The target is a putative pterin-4-alpha-carbinolamine dehydratase.

Target sequence: MRDRNIRVKERIKKYLKHHINMGESYRKLDNDEINIELSKLSNWELDNDRIRKTFEFKDFGDAFAFMTRMAIEVERINHHPEWFNVYNKIKVELTTHDVGGLSMYDFKLAKIMDDFEKVFL

Starting minibinder sequence: PNFEELRAFYKRAKAILEAAGPNAAEEGIKLIVKFVKANGAEPLFEPLAIKFVDKLEKAESDKQIREAVSELVDKFVEQMGRVLSLEEAAQ

Structure prediction before any mutation:
Amino acid sequence: MRDRNIRVKERIKKYLKHHINMGESYRKLDNDEINIELSKLSNWELDNDRIRKTFEFKDFGDAFAFMTRMAIEVERINHHPEWFNVYNKIKVELTTHDVGGLSMYDFKLAKIMDDFEKVFL
Amino acid sequence: PNFEELRAFYKRAKAILEAAGPNAAEEGIKLIVKFVKANGAEPLFEPLAIKFVDKLEKAESDKQIREAVSELVDKFVEQMGRVLSLEEAAQ
């Protein structure tokens, strides 16, 4: 009974690891990895375990549209920013608390935000 | 996916787990992984799968293993439903 359950759990874990890229994206990045990913972004600043950018739009309508569109992408990757909006400005901070630093999910979301910012330029 | 496809997946996965056949947990995992890959939902699924593995490690019975898989299915469907709802509202 216990040996069967252990084997079932082992088979399930092996199956997941084989078919889903678990742990490559949801792990703490080292400094070399951070520098590589940061170099692909536009105007993001590193501060210890966070990256930050302030987005500025023409008016509140564009800022809110950016946030609304980003909400879809945030939910698709199940990764949520810390952000603060005043009129046409949005201060964004990204971090992955579960890993105690930055993960590829922070950089994936930052890239999406940069790409969508261009729609408003 | 659309809401109809998500609902059909949910019903099928729950039926497999509720029937409690000798391979129900593994069949449920294969079904959710197939659905995830078919719909490009890997980014949404990965964090859920990591938490599922933590719960799976603590399971001591076949019933607890099936319950862990059922919770994974529930959380995935809930999150995917939120994505679909946001997409519909943005139309």

All structures and binding effects here are computed, and only experiments could confirm them.

## Step 1: I29L

What does I29L do in the binder's second helix?

Prediction: It is harmless, with no real gain. Ile29 rests against the target's Ile12, Tyr15 and Leu16, and leucine reaches the same three residues. This greasy patch seems to accept either branching pattern. Ile29 stays.

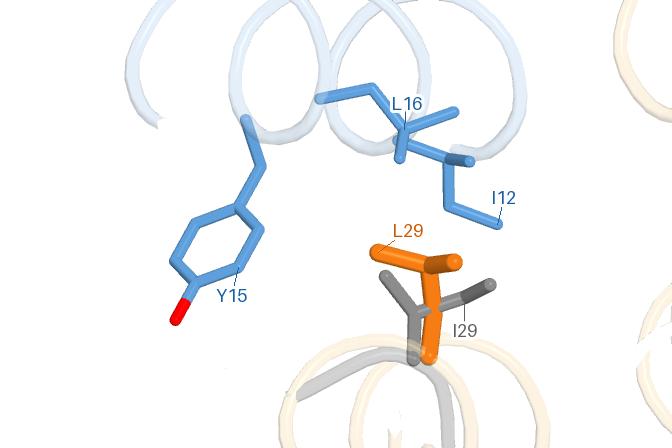
I29L beside target Ile12, Tyr15 and Leu16, with the old side chain in gray, the new one in orange and target residues in blue. Each close-up shows one of several predicted models, with close polar atoms joined by dashes; some don't hold up in repeat predictions, and the text doesn't count them.

## Step 2: K37A and F52Y

What happens when K37A in helix 2 is paired with F52Y in helix 3?

Prediction: The pair is expected to hurt. Binder Lys37 donates a hydrogen bond to the backbone of target His19, while Phe52 lies against target Ile12 and Leu16. Neither replacement keeps a steady contact. Alanine cannot make that side-chain bond, and tyrosine's hydroxyl may be unwelcome on a hydrophobic surface. Either mutation could be responsible, and both are dropped.

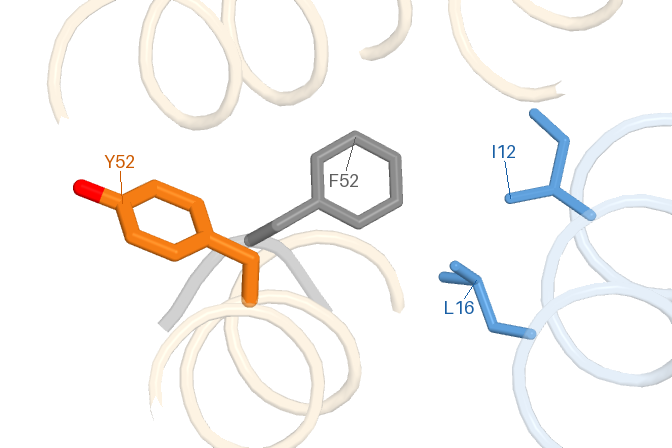
F52Y with target Ile12 and Leu16.

## Step 3: F45M

How does F45M, which swaps a ring for a flexible chain in helix 3, fare?

Prediction: Binding is about the same. Binder Phe45 covers the target's Leu16 and Ile20, whereas methionine reaches only Ile20. A few contacts elsewhere also fade, so the contacts alone do not explain the tie. Phe45 is kept.

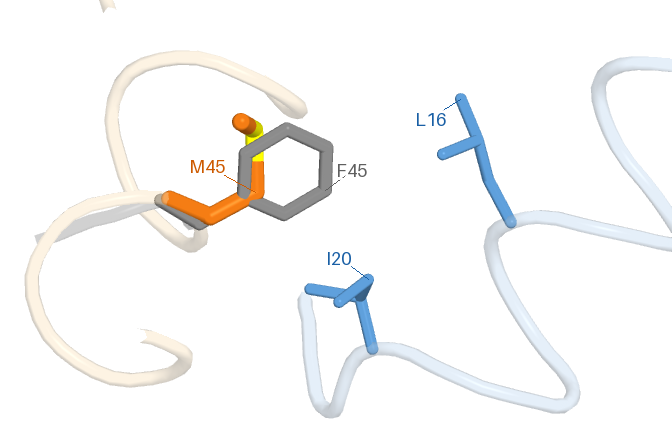
F45M with target Leu16 and Ile20.

## Step 4: Q79R

What comes of adding a positive charge to helix 4 with Q79R?

Prediction: The score is essentially unchanged. Binder Gln79 hydrogen-bonds to both the backbone and side chain of target Glu75, and leans on Asn78. Arginine instead forms a salt bridge with Glu75 and adds a hydrogen bond to Asn78. One set of polar interactions seems to replace another of similar value. Gln79 remains.

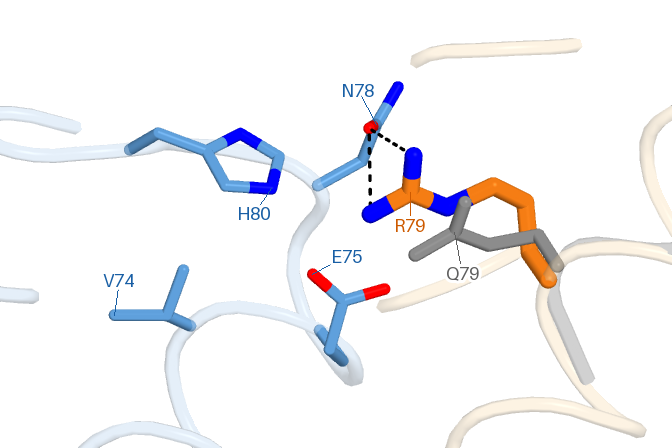
Q79R with target Val74, Glu75, Asn78 and His80.

## Step 5: K30F

Does an aromatic ring in helix 2, introduced by K30F, change anything?

Prediction: It neither helps nor hurts. Binder Lys30 lies against target Tyr15, and phenylalanine does the same without finding another partner. The hydrocarbon part of lysine may already supply what this contact needs, and the lysine stays.

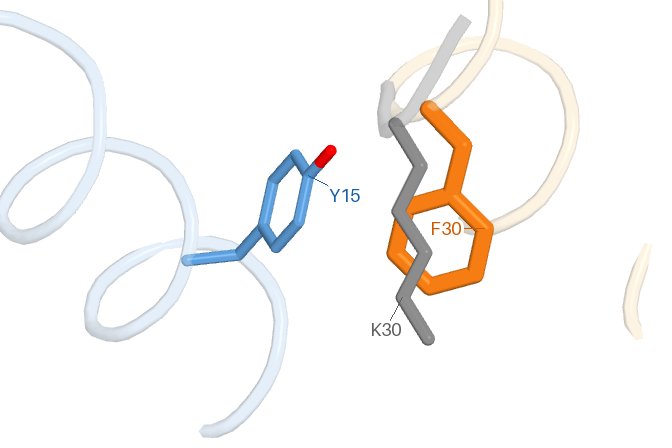
K30F with target Tyr15.

## Step 6: E57D

What is the effect of shortening an acidic side chain in helix 3 with E57D?

Prediction: The mutation is harmless. Like Glu57, the binder's Asp57 forms a salt bridge with target Lys13 and a backbone hydrogen bond to Lys9. Being one carbon shorter, it loses the packing against Lys13, apparently at little cost. The best design so far keeps Glu57.

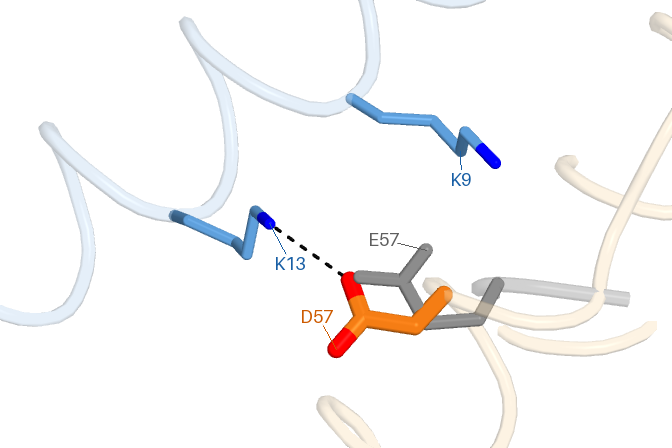
E57D with target Lys9 and Lys13.

## Step 7: E46V

How does the design respond to E46V, which replaces an acid in helix 3 with a small hydrophobic residue?

Prediction: It is expected to be a stronger binder. Glu46 sits against target Asn21 and hydrogen-bonds to Tyr105. Valine gives up both and settles against the target's Met22 and Tyr26. Elsewhere, binder Glu26 gains packing with target Arg11, and binder Leu44 with target Arg76.

A plausible reason is that covering methionine and an aromatic ring is worth more than a hydrogen bond from a charged group that must shed water to make it. E46V is carried forward.

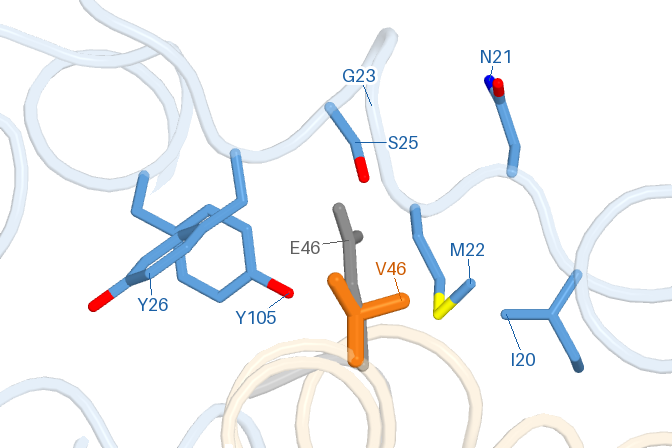
E46V with target Ile20, Asn21, Met22, Gly23, Ser25, Tyr26 and Tyr105.

## Step 8: V53L

With Val46 in place, what does V53L do farther along helix 3?

Prediction: There is no appreciable change. In the best design so far, Val53 touches only target Lys13. The longer leucine also reaches Leu16 and Met22, while binder Glu57 stops packing against Lys13. A wider reach does not guarantee a gain, and Val53 is retained.

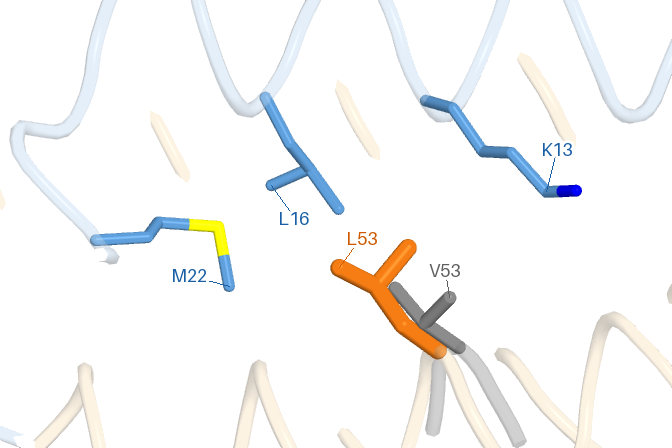
V53L with target Lys13, Leu16 and Met22.

## Step 9: P43F

What follows from P43F, near the start of helix 3?

Prediction: The new design is superior by the score. Binder Pro43 touches target Ile77 and makes a backbone hydrogen bond to Tyr105. Phenylalanine preserves both and extends its packing to Tyr105 and Lys108. Next door, binder Leu44 gains packing and a backbone hydrogen bond with target Asn78, and binder Val53 regains contact with target Met22.

The large ring probably covers surface that proline leaves open, and removing proline's backbone constraint may let its neighbor settle. P43F joins E46V in the best design so far.

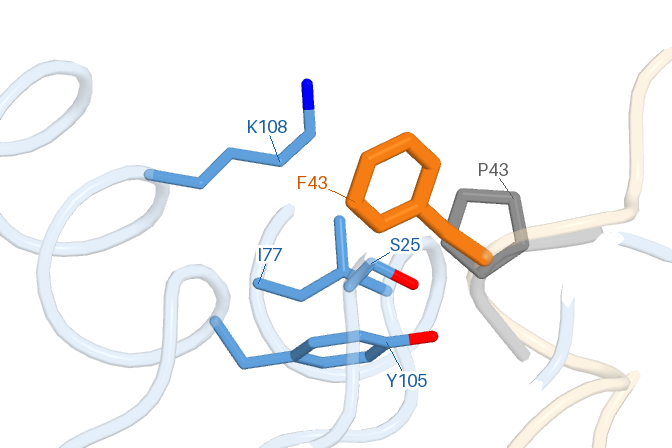
P43F with target Ser25, Ile77, Tyr105 and Lys108.

## Step 10: V36I and V83R

How do V36I in helix 2 and V83R in helix 4 perform together?

Prediction: This is expected to be a much weaker binder. Position 36 only grazes target Ile20, whether it holds valine or isoleucine. Binder Val83 nestles against target Glu75 and Arg76. Arginine keeps those contacts but puts its positive charge close to that of Arg76, and binder Leu44 loses its hold on target Asn78.

Charge repulsion is a reasonable suspect, although neither mutation is tested alone. Both are discarded.

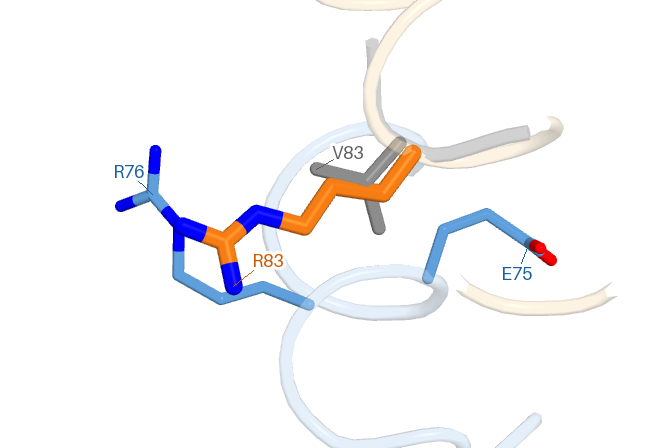
V83R with target Glu75 and Arg76.

## Step 11: L44M and E57D

What does combining L44M with E57D, both in helix 3, produce?

Prediction: The combination is helpful. Binder Met44 has the same contacts as leucine, packing against target Arg76 and Asn78 with a backbone hydrogen bond to Asn78. Asp57 again keeps its bonds to target Lys9 and Lys13 while giving up the packing against Lys13. Two packing contacts elsewhere disappear.

These contacts do not account for the gain. E57D alone was neutral in step 6, which hints at a better fit for the flexible methionine, but that was an earlier design and L44M is never tested by itself. Both mutations are carried forward.

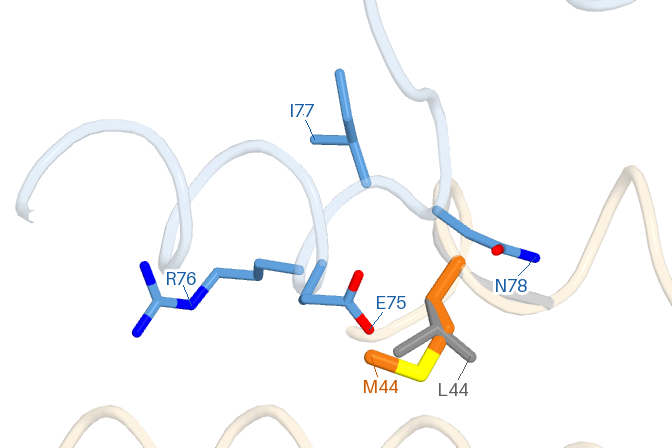
L44M with target Glu75, Arg76, Ile77 and Asn78.

## Step 12: I50V

Does trimming one carbon from helix 3 with I50V matter?

Prediction: It makes little difference. Binder Ile50 and its valine replacement both rest on the target's Met22 and Tyr26, which suggests that the smaller hydrophobic side chain is enough here. Ile50 stays.

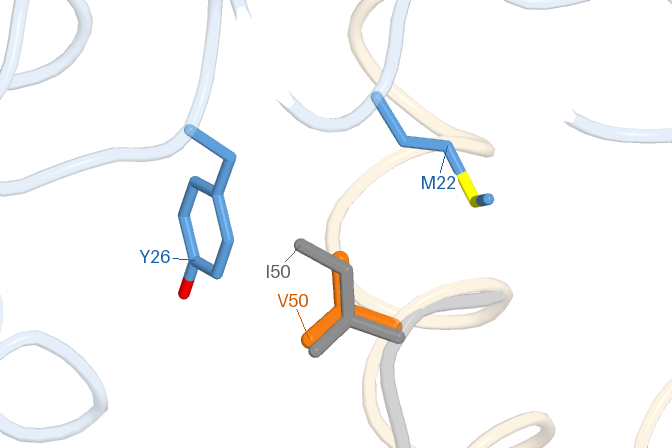
I50V with target Met22 and Tyr26.

## Step 13: K30T

What about a short, uncharged residue in helix 2, as in K30T?

Prediction: The two designs are about level by the score. Threonine maintains the contact that binder Lys30 makes with target Tyr15. Lysine, phenylalanine and threonine all perform alike, so this position appears to care little about size or charge. Lys30 is kept.

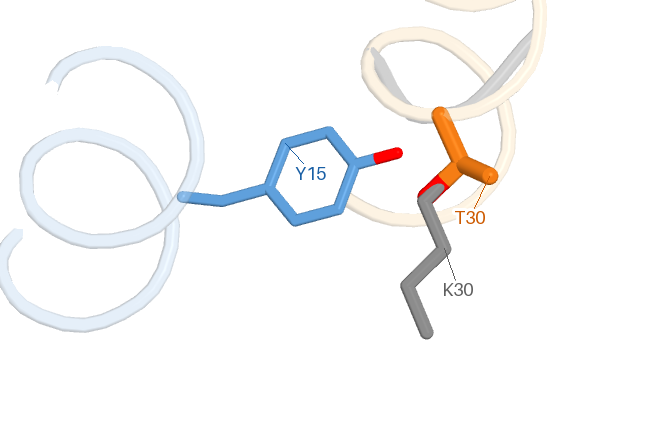
K30T with target Tyr15.

## Step 14: R82Y

How does R82Y, an aromatic ring in place of a charge in helix 4, turn out?

Prediction: The mutant is inferior by the score. Binder Arg82 packs against target Glu75 and forms a salt bridge with it, while tyrosine keeps only the packing. Other contacts go too: binder Met44's packing on target Asn78, binder Lys51's salt bridge to target Asp98, and binder Leu86's packing on target Ala71. A bulky neutral ring may be a poor neighbor for this acid. Arg82 remains.

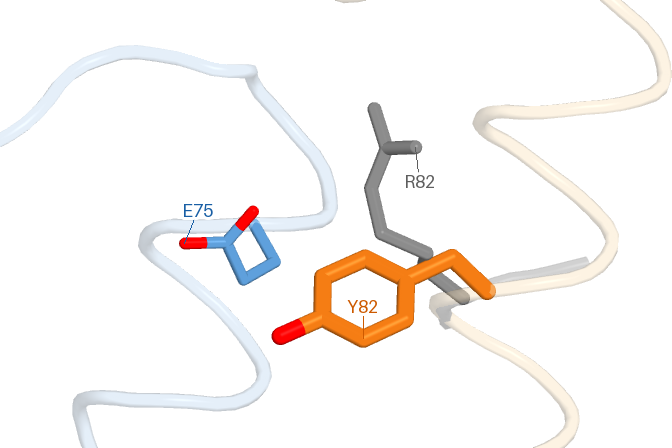
R82Y with target Glu75.

## Step 15: Y10R

Does Y10R, in the binder's first helix, have any influence?

Prediction: It is harmless and brings no benefit. Neither tyrosine nor arginine makes a lasting contact with the target, consistent with a position outside the interface. The design keeps Tyr10.

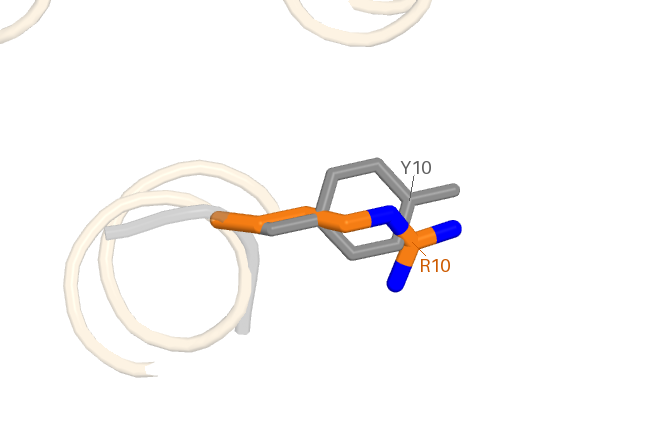
Y10R, with no target residue near enough to be drawn.

## Step 16: R82K

What happens when R82K exchanges one basic residue for another in helix 4?

Prediction: Binding is roughly unchanged. Lysine still lies against target Glu75 but does not form arginine's salt bridge, and binder Met44 again loses its packing on target Asn78.

Tyrosine shares both losses, so they cannot by themselves explain step 14. What may matter is a flexible, positively charged side chain near Glu75, even without a steady salt bridge. Arg82 stays.

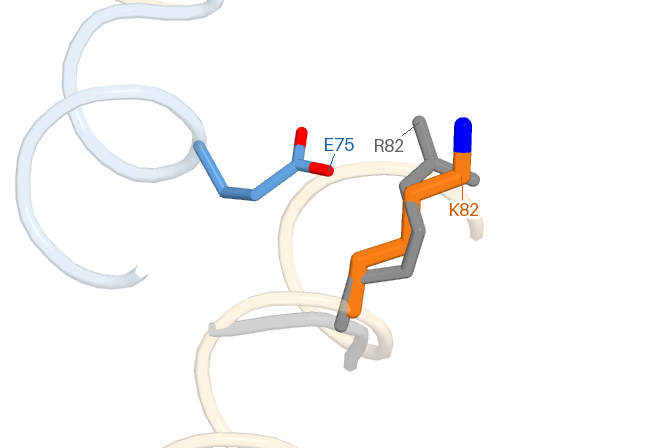
R82K with target Glu75.

## Step 17: P22E and D54K

What is the result of P22E in a binder loop together with D54K in helix 3?

Prediction: The pair has no clear effect. Binder residue 22 hydrogen-bonds to target Arg4 through its backbone, so the bond survives, and glutamate adds no salt bridge. Position 54 has no persistent target contact with either charge. A few contacts elsewhere lapse without evident cost, including the bridge from binder Lys51 to target Asp98. Neither mutation is adopted.

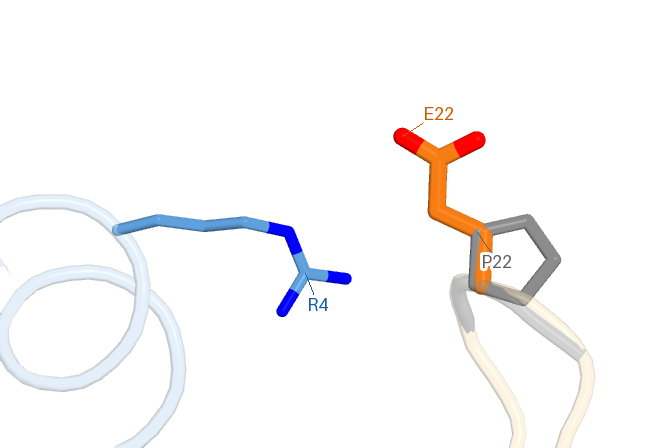
P22E with target Arg4.

## Step 18: D62E

What does lengthening an acid in helix 4 with D62E do?

Prediction: The score stays about where it was. Binder Asp62 forms a salt bridge with target Arg4, whereas glutamate loses it and merely brushes Asn5. Binder Lys51's bridge to target Asp98 also disappears, so neither charge pair seems essential. Asp62 is retained.

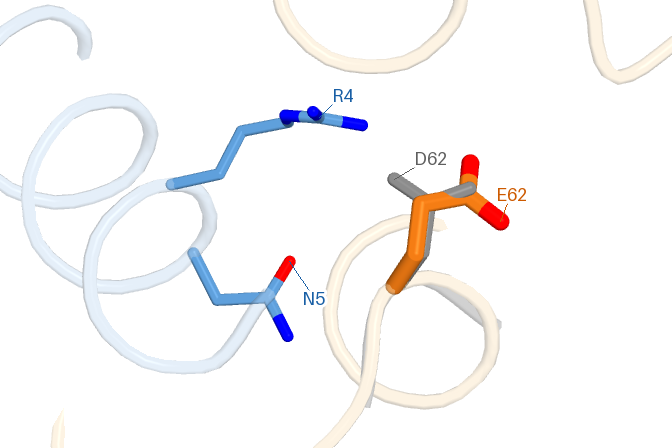
D62E with target Arg4 and Asn5.

## The final design

The best design overall comes from step 11 and carries P43F, L44M, E46V and E57D, all in helix 3. It is expected to be a much stronger binder than the starting design, and its interface is predicted with confidence.

Final sequence: PNFEELRAFYKRAKAILEAAGPNAAEEGIKLIVKFVKANGAEFMFVPLAIKFVDKLDKAESDKQIREAVSELVDKFVEQMGRVLSLEEAAQ

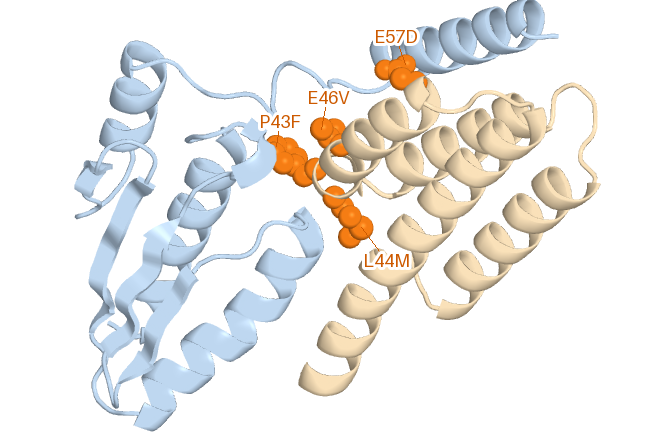
The whole final complex, with the target in pale blue, the binder in pale orange and the side chains that differ from the start as orange spheres.

## What this target wants

The predictions favor hydrophobic side chains near the start of the binder's third helix. An aromatic ring at position 43 covers target Ile77, Tyr105 and Lys108, and small branched residues at 46 and 50 meet target Met22 and Tyr26. Methionine at 44, against target Arg76 and Asn78, is favored in combination with Asp57.

The target's Ile12, Tyr15, Leu16 and Ile20 form another hydrophobic surface, covered by binder positions 29, 33, 45 and 52. Leucine is tolerated at 29 and methionine at 45. It is prudent to keep Phe52 and the hydrogen-bonding Lys37, since replacing them together is predicted to hurt.

Among charged positions, the predictions favor arginine or lysine over tyrosine at binder position 82, beside target Glu75. Either acid serves at 57, opposite target Lys13. Position 83 is best left small and uncharged, because arginine there approaches target Arg76 and is part of a pair predicted to be very harmful.

The substitutions tried at binder positions 10, 22, 30, 53, 54, 62 and 79 change little, even when they add or remove a salt bridge. The clearest predicted gains come from nonpolar contact with the target around Met22, Tyr26 and Tyr105.